User: How can a small helical binder cover a greasy patch while accommodating the charges around its rim? The target is Bgt-4464-2 from Blumeria graminis f. sp. tritici, and the binder has 68 residues.

Target: MFQLGGMLKHWKDSIPISSRPLDLSSASTFVPELCRASQERIASSYQYYEALLAIHGRWRLCNPLRMTDEDMAHMSTSREICLNVARMVLHTSSEFRIATLLSDWSLTQIPICSLFIIFLETVDLETNGSKEDMLPYLSIAEGFYGRLSVLENEPYKSVLSLTRIIRQILNR

Starting binder: RENFDERLDDLEDDLEEEYGPNGRSIKILKILKEIVESARKENDPTLQFWVLRALYFAFFSEDFSRFR

Structure prediction before any mutation:
Amino acid sequence: MFQLGGMLKHWKDSIPISSRPLDLSSASTFVPELCRASQERIASSYQYYEALLAIHGRWRLCNPLRMTDEDMAHMSTSREICLNVARMVLHTSSEFRIATLLSDWSLTQIPICSLFIIFLETVDLETNGSKEDMLPYLSIAEGFYGRLSVLENEPYKSVLSLTRIIRQILNR
Amino acid sequence: RENFDERLDDLEDDLEEEYGPNGRSIKILKILKEIVESARKENDPTLQFWVLRALYFAFFSEDFSRFR
């Protein structure tokens, strides 16, 4: 897990700065850099985020009844990484231009999967605060796929149906 | 896909084995089944694909490219 994270960071750092994935190190630097980022940098950020989610996403398969305190700490770290990355995916989705998305359809799959990660966390917590915290992300995803559905209705209309189902479950 | 329900059953079995009969695990599975059933009612293969992809990503960390 951490060995793969180190390899991924080496790959990220090998990319020229103009295309290098945006760093997760600080929220105060992330938003200004995102606002100035090229479309190429945002797209490589998505590939980096997808890899991070793949490395750390197995935390939901861990059985807390069979884990040591050290294993619990590793699971908690992976959980937080996944949630922070999922939130950043949805924040970055607003900065993609449609022309960029038309050239690389694989990028359009990442925001709905990230939304689902946040949704499952909301279900786990079951608090009114967690539901309120999720609503902006749900709205961002609806806007992202709404813009895409104008250009290519069938695949993205189906994603909008999924977001509608999620919203209905949250409103119960 | 014709194996959509089979994969969901496999996921449910895996979660029960890992978590046991906990209320949280059962609640998540119940919500996942509601999502799957809604997708089946739509009779929309694209929606079923998106649901399956999101489920595999959230629980098994599968690479998005594998489900193209």
């Amino acid at each position: 897990m951490f060995q793969l994270g180190g390899m991924l960071k080496h790959w990220k750092d090998s990319i020229p700065i103009s295309s290098r994935p945006l760093d997760l190190s600080s929220a105060s630097t992330f938003v200004p850099e995102l606002c100035r980022a090229s479309q190429e940098r945002i797209a490589s950020s998505y590939q980096y985020y997808e890899a991070l989610l793949a490395i750390h996403g197995r935390w939901r398969l861990c059985n807390p009844l069979r884990m040591t305190d050290e294993d619990m700490a590793h699971m908690s770290t992976s959980r937080e990484i996944c949630l922070n990355v999922a939130r950043m995916v949805l924040h970055t989705s607003s900065e993609f231009r449609i022309a960029t998305l038309l050239s690389d359809w694989s990028l359009t799959q990442i925001p709905i999967c990230s939304l689902f990660i946040i949704f499952l966390e909301t279900v786990d917590l079951e608090t009114n605060g967690s539901k309120e915290d999720m609503l902006p992300y749900l709205s961002i995803a609806e806007g992202f796929y709404g813009r895409l559905s104008v250009l290519e209705n069938e695949p993205y209309k189906s994603v909008l149906s999924l977001t509608r189902i999620i919203r209905q479950i949250l409103n119960r | 896909r014709e194996n959509f329900d089979e994969r969901l059953d496999d996921l449910e079995d895996d979660l029960e084995e890992e978590y046991g009969p906990n209320g949280r695990s059962i609640k998540i599975l119940k919500i996942l089944k509601e999502i799957v059933e809604s997708a089946r009612k739509e009779n929309d293969p694209t929606l079923q694909f998106w649901v399956l992809r999101a489920l595999y990503f959230a629980f098994f960390s599968e690479d998005f490219s594998r489900f193209r």

Advisor: It must match both shape and charge. Initially, its second and third helices cover target Phe116, Phe119 and Leu162, with salt bridges at the edges. All structures and binding outcomes here are computed, not measured.

User: Binder Ser38, in helix 2, rests against target Ile165. Is Ser38Asn an improvement?

Advisor: No, it is predicted to be on par. Asparagine keeps that contact, so either small polar residue seems to fit. Ser38 stays.

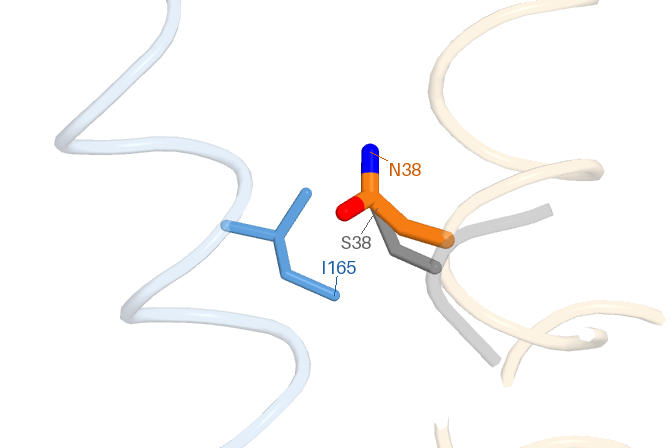
Ser38Asn beside target Ile165, with the old side chain gray, the new one orange and target residues blue. Each close-up shows one of several predicted models, with close polar atoms joined by dashes; the description keeps to bonds found in a majority of the models.

User: Trp50, in helix 3, contacts target Gln109, Ile112 and Val159 and hydrogen-bonds to Pro155's backbone. Does Trp50Ile bind more tightly?

Advisor: Yes, in the prediction, and it becomes the reference, the best design so far. Isoleucine meets target Trp105, Ser158 and Val159, while binder Thr46 gains a hydrogen bond to target Glu154. A compact side chain may let the helix settle better.

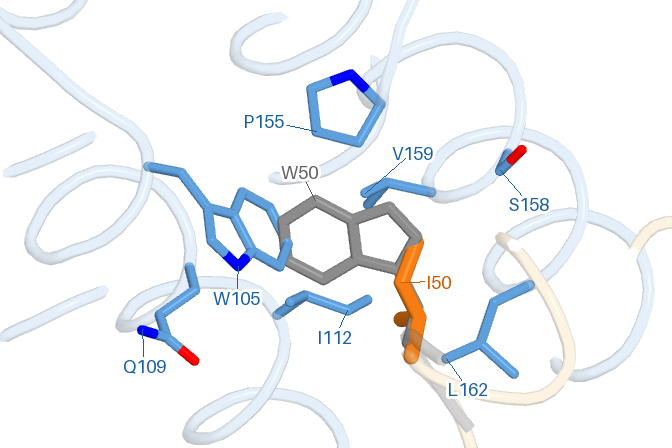
Trp50Ile among target Trp105, Gln109, Ser158 and Val159.

User: Leu32, in helix 2, touches target Phe116. What is the net effect of Leu32Phe?

Advisor: None is predicted. The ring finds no steady partner, and binder Glu18 and Tyr19 lose contacts, apparently at little cost. Leu32 stays.

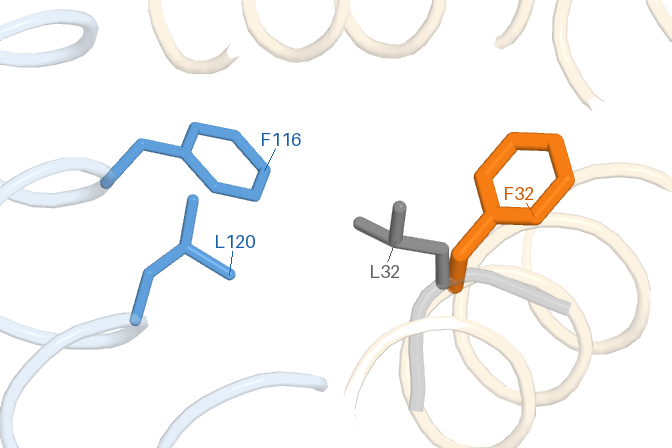
Leu32Phe near target Phe116 and Leu120.

User: Glu17, in helix 1, has no steady target contact. Does Glu17Asp do anything to binding?

Advisor: Not really, it is modelled as neutral and is set aside. Aspartate keeps the charge and likewise stays off the target.

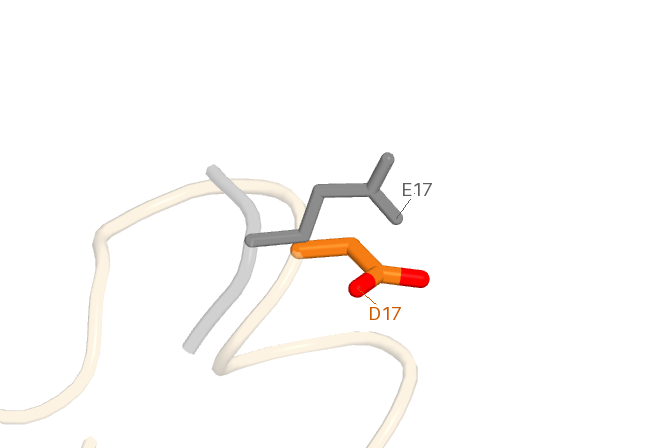
Glu17Asp, with no target residue close enough to draw.

User: In helix 3, Ile50 meets target Trp105, Ser158 and Val159, and Phe60 grazes target Leu61. Does Ile50Trp+Phe60Met improve on the reference?

Advisor: No, it is predicted to be level, so neither mutation is kept. Tryptophan recovers its earlier contacts, while methionine reaches target Ala54 and Gly57 and makes a backbone hydrogen bond to Arg58. Methionine may offset the tryptophan, but it is not tested alone.

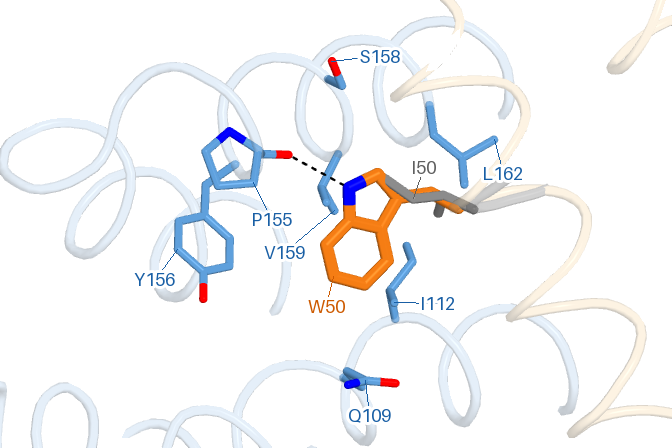
Ile50Trp among target Gln109, Ile112, Pro155 and Val159.

User: Glu34, in helix 2, forms a salt bridge with target Arg172. Does Glu34Asn bind more tightly?

Advisor: No, predicted binding is weaker, and Glu34 stays. The candidate has no reliable placement, so contacts cannot explain the loss. Asparagine's poor suitability for helices might contribute.

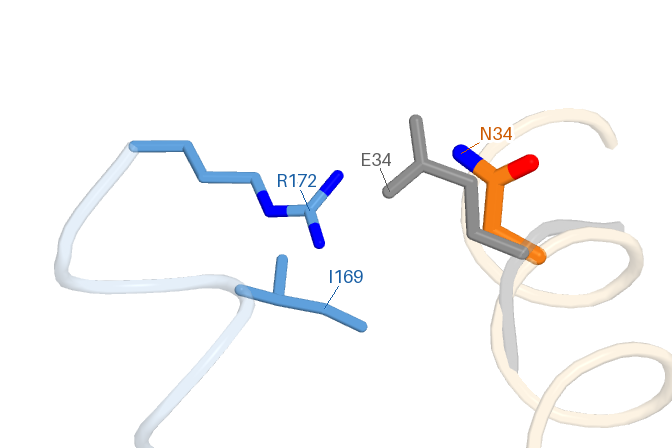
Glu34Asn near target Ile169 and Arg172.

User: Tyr19, in helix 1, lies along target Cys62, Asn63 and Pro64 and hydrogen-bonds to the backbone there. What does Tyr19Lys do overall?

Advisor: It gives a predicted net loss and is dropped. Its docking is uncertain, leaving the cause open. Tyr19 sheds contacts harmlessly in the Leu32Phe candidate, so the ring may matter more for the binder's own fold.

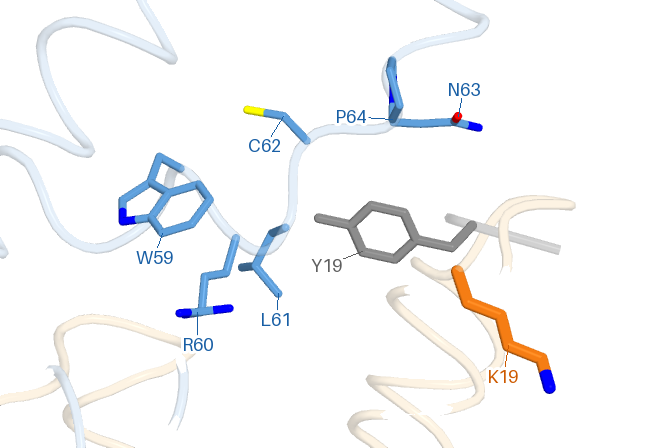
Tyr19Lys beside target Leu61, Cys62, Asn63 and Pro64.

User: Phe59, in helix 3, contacts target Arg60, Leu61 and Leu120. Does Phe59Leu affect binding at all?

Advisor: Yes, it is predicted to strengthen it, making this the reference. Leucine keeps only target Leu120, and binder Glu18 and Tyr19 lose contacts. Fewer contacts do not explain a gain, though a smaller hydrophobic group may fit more easily.

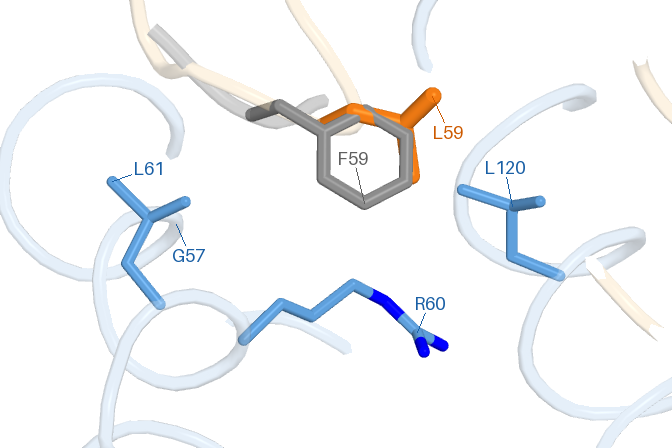
Phe59Leu near target Arg60, Leu61 and Leu120.

User: Arg68, at the binder's tail, has no steady partner. Is Arg68Gly an improvement?

Advisor: No, the prediction is about the same. Glycine merely brushes target Trp105, suggesting that this end contributes little. Arg68 stays.

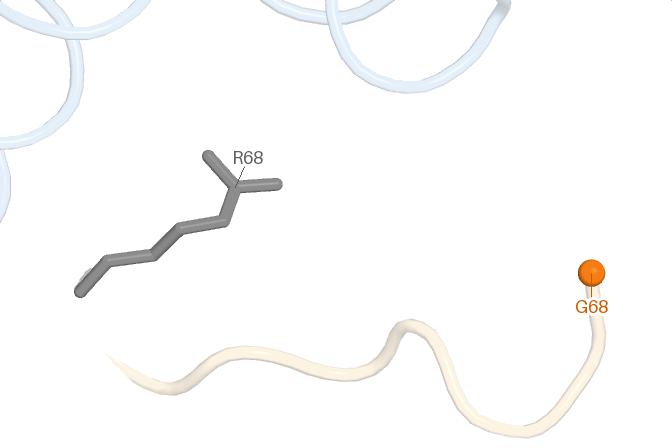
Arg68Gly, with the old binder overlaid on the new pose and no target residue close enough to draw.

User: Gly23, in the loop before helix 2, makes no lasting target contact. Is binding tighter with Gly23Ser?

Advisor: No, it is expected to be weaker, so glycine stays. Serine also has no partner. Binder Ser61 loses target Arg58, although binder Tyr19 and Arg24 gain contacts. The turn may need glycine's backbone freedom.

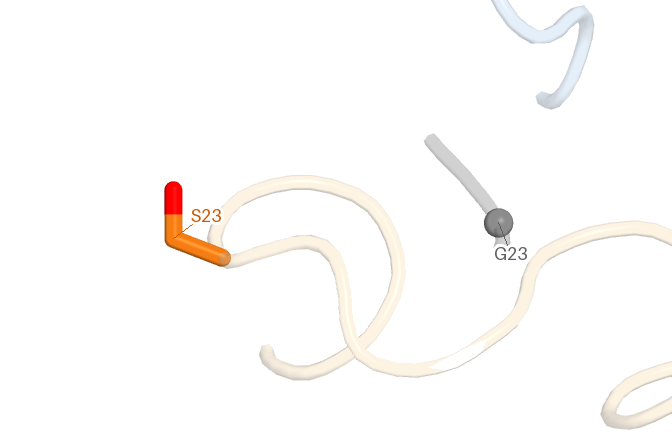
Gly23Ser, with the old binder overlaid on the new pose and no target residue close enough to draw.

User: Leu55, in helix 3, leans on target Phe116. What is the net effect of Leu55Phe?

Advisor: No net effect is predicted. Phenylalanine touches the same residue, so the extra bulk seems tolerated but unrewarded. Leu55 stays.

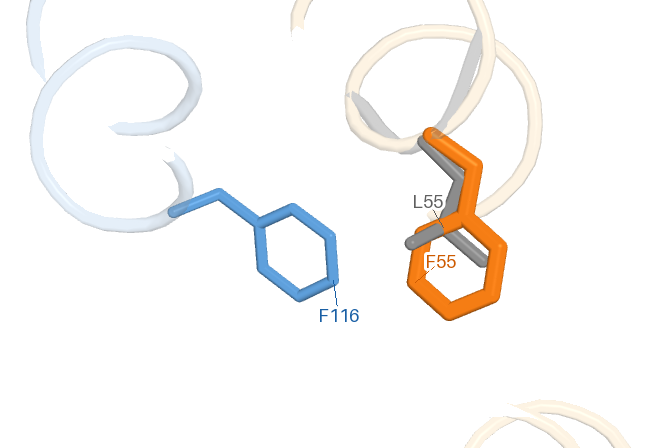
Leu55Phe against target Phe116.

User: Glu34 pairs with target Arg172, and Ile50 meets target Trp105, Ser158 and Val159. Does Glu34Lys+Ile50Val do anything?

Advisor: Not really, it is computed as neutral and is not kept. Lysine loses the salt bridge, while valine retains target Trp105 and Val159. Unless the mutations offset each other, the bridge is dispensable, and its loss alone is unlikely to explain Glu34Asn.

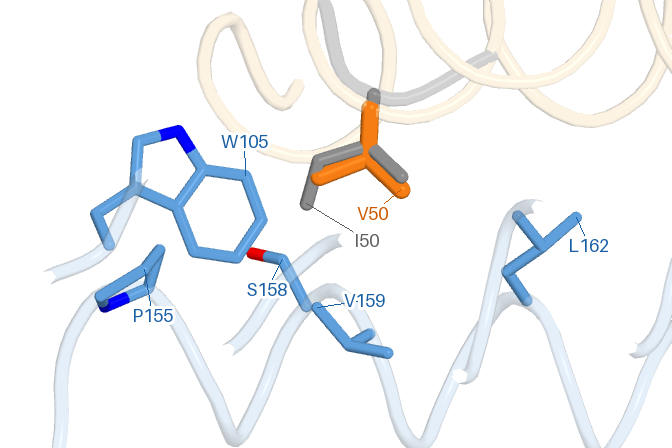
Ile50Val near target Trp105, Ser158 and Val159.

User: Ile28, in helix 2, only skims target Arg60, Val123 and Asp124, and loop residue Asn43 has no steady contact. Is Ile28Met+Asn43Gly an improvement?

Advisor: Yes, a predicted improvement, and both enter the reference. Methionine settles against target Leu120 and Val123, plausibly through its longer, flexible reach. Glycine stays off the target but might ease the turn. Neither can be credited separately.

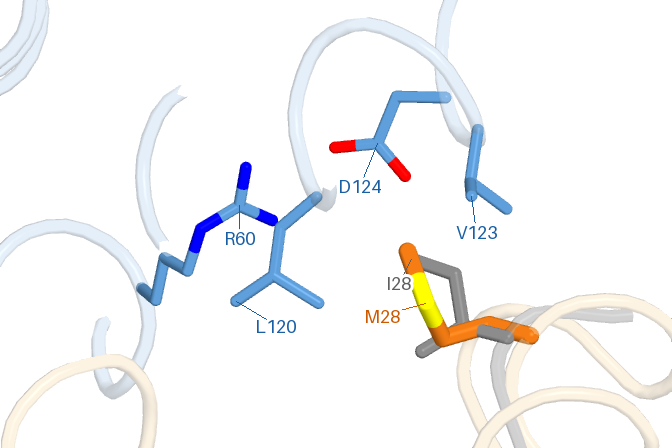
Ile28Met near target Arg60, Leu120, Val123 and Asp124.

User: Arg53, in helix 3, forms a salt bridge with target Glu50 and a hydrogen bond with Gln109. Binder loop residue Glu62 currently has no steady partner. Does Arg53His+Glu62Gln bind more tightly?

Advisor: Yes, tighter binding is predicted, and both are carried forward. Histidine gives up the bridge, keeps the hydrogen bond and nestles against target Gln109 and Cys113, while binder Phe49 gains target Trp105. Gln62 remains unpaired. A compact polar ring may suit this spot, though the mutations' effects are not separated.

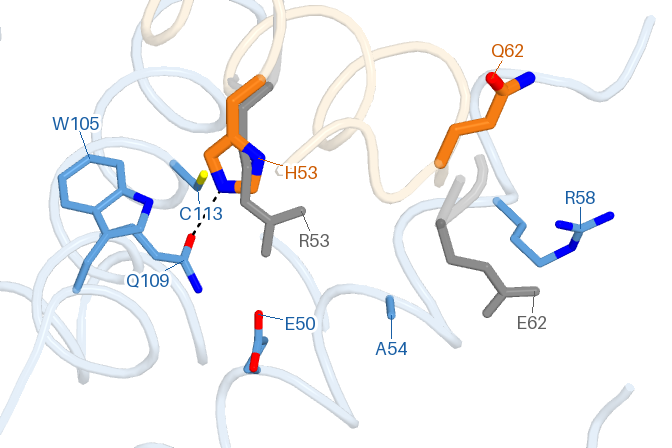
Arg53His+Glu62Gln, with target Glu50, Arg58, Gln109 and Cys113.

User: Ala39, in helix 2, has no steady target contact, while Ala54, in helix 3, sits against target Phe116. What is the net effect of Ala39Leu+Ala54Glu?

Advisor: A large predicted loss, so both alanines stay. No dependable binding geometry emerges. Burying glutamate against a hydrophobic surface is probably costly, but leucine could also crowd the binder's fold.

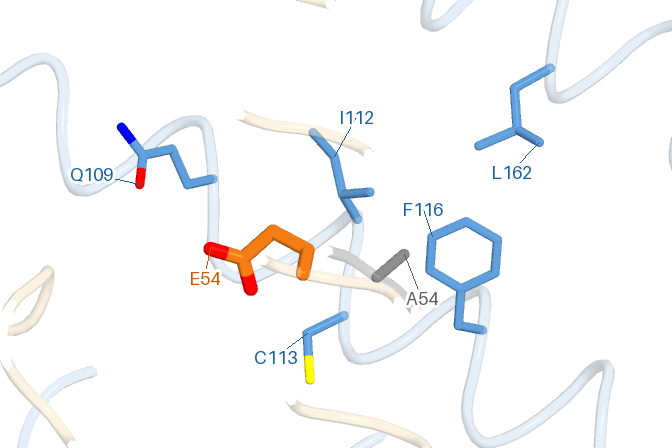
Ala54Glu near target Ile112, Cys113, Phe116 and Leu162.

User: Thr46, in helix 3, hydrogen-bonds to target Glu154 and touches Pro155 and Ser158. Does Thr46Lys change binding?

Advisor: Not really, it is predicted to be neutral. Lysine lies against target Glu154 and Pro155 without forming a salt bridge, so that hydrogen bond seems replaceable. Thr46 stays.

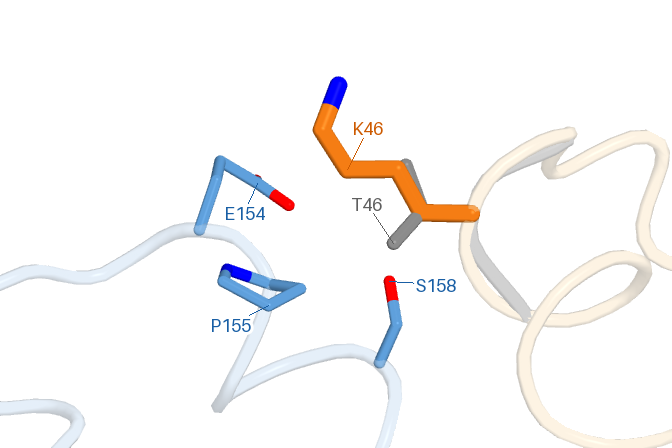
Thr46Lys beside target Glu154, Pro155 and Ser158.

User: Loop residue Arg24 hydrogen-bonds to the backbone of target Arg60, and Leu32 touches target Phe116. Is Arg24Glu+Leu32Phe an improvement?

Advisor: No, it is a large predicted step backward and is discarded. Neither new residue holds a contact, and binder Phe49 loses target Trp105. Leu32Phe was neutral in an earlier reference, which casts suspicion on Arg24Glu.

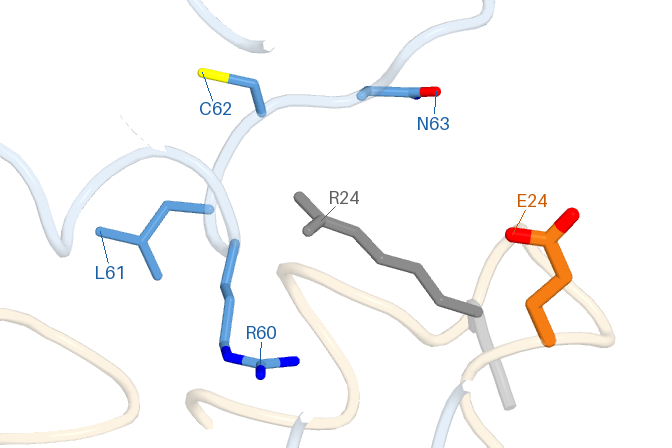
Arg24Glu near target Arg60, Leu61, Cys62 and Asn63.

User: Does Arg24Glu alone, replacing that same partner of target Arg60's backbone, bind more tightly than the reference?

Advisor: No, predicted binding is far weaker, so this mutation suffices for a large loss. Glutamate cannot donate arginine's hydrogen bond, and it now brushes target Asp124, where like charges may repel. Arg24 stays.

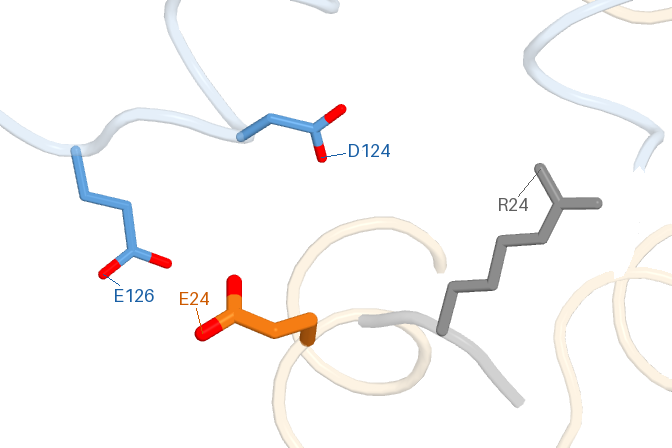
Arg24Glu near target Asp124 and Glu126, with the old binder overlaid on the new pose.

User: Which design is best overall?

Advisor: The one carrying Ile28Met+Asn43Gly+Trp50Ile+Arg53His+Phe59Leu+Glu62Gln. It is predicted to bind far better than the start, with a confidently modelled interface.

Final binder: RENFDERLDDLEDDLEEEYGPNGRSIKMLKILKEIVESARKEGDPTLQFIVLHALYFALFSQDFSRFR

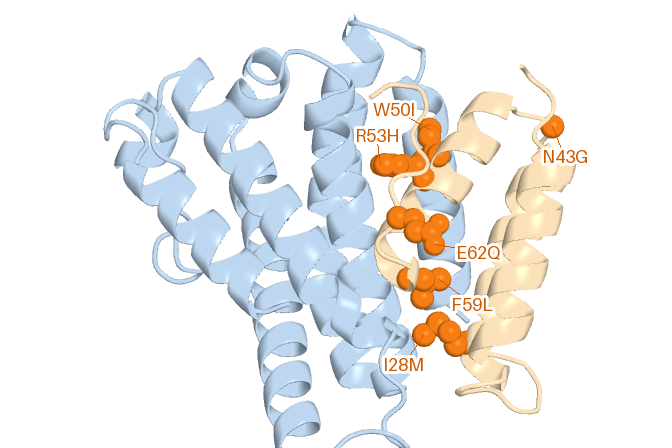
The final complex, with the target pale blue, the binder pale orange and side chains that differ from the start as orange spheres.

User: What does this target want from a binder?

Advisor: The predictions favor a closely fitted hydrophobic face. Binder Ile31, Leu32, Ile35, Ala54 and Leu55 cover the patch around target Phe116 and Phe119, and binder Leu47 covers target Leu162. Moderate aliphatic side chains suit position 50, by target Trp105 and Val159, and position 59, by target Leu120. Met28 and His53 fit well, though each arrives with a second mutation.

At the rim, the predictions favor keeping binder Arg24, Gly23 and Tyr19. Binder Lys27, Glu34 and Glu42 pair with target Glu126, Arg172 and Arg164, respectively, although the Glu34 bridge may be optional. They disfavor glutamate at 24, serine at 23, lysine at 19, asparagine at 34, and leucine at 39 combined with glutamate at 54. Larger rings at 32 or 55 bring no predicted benefit.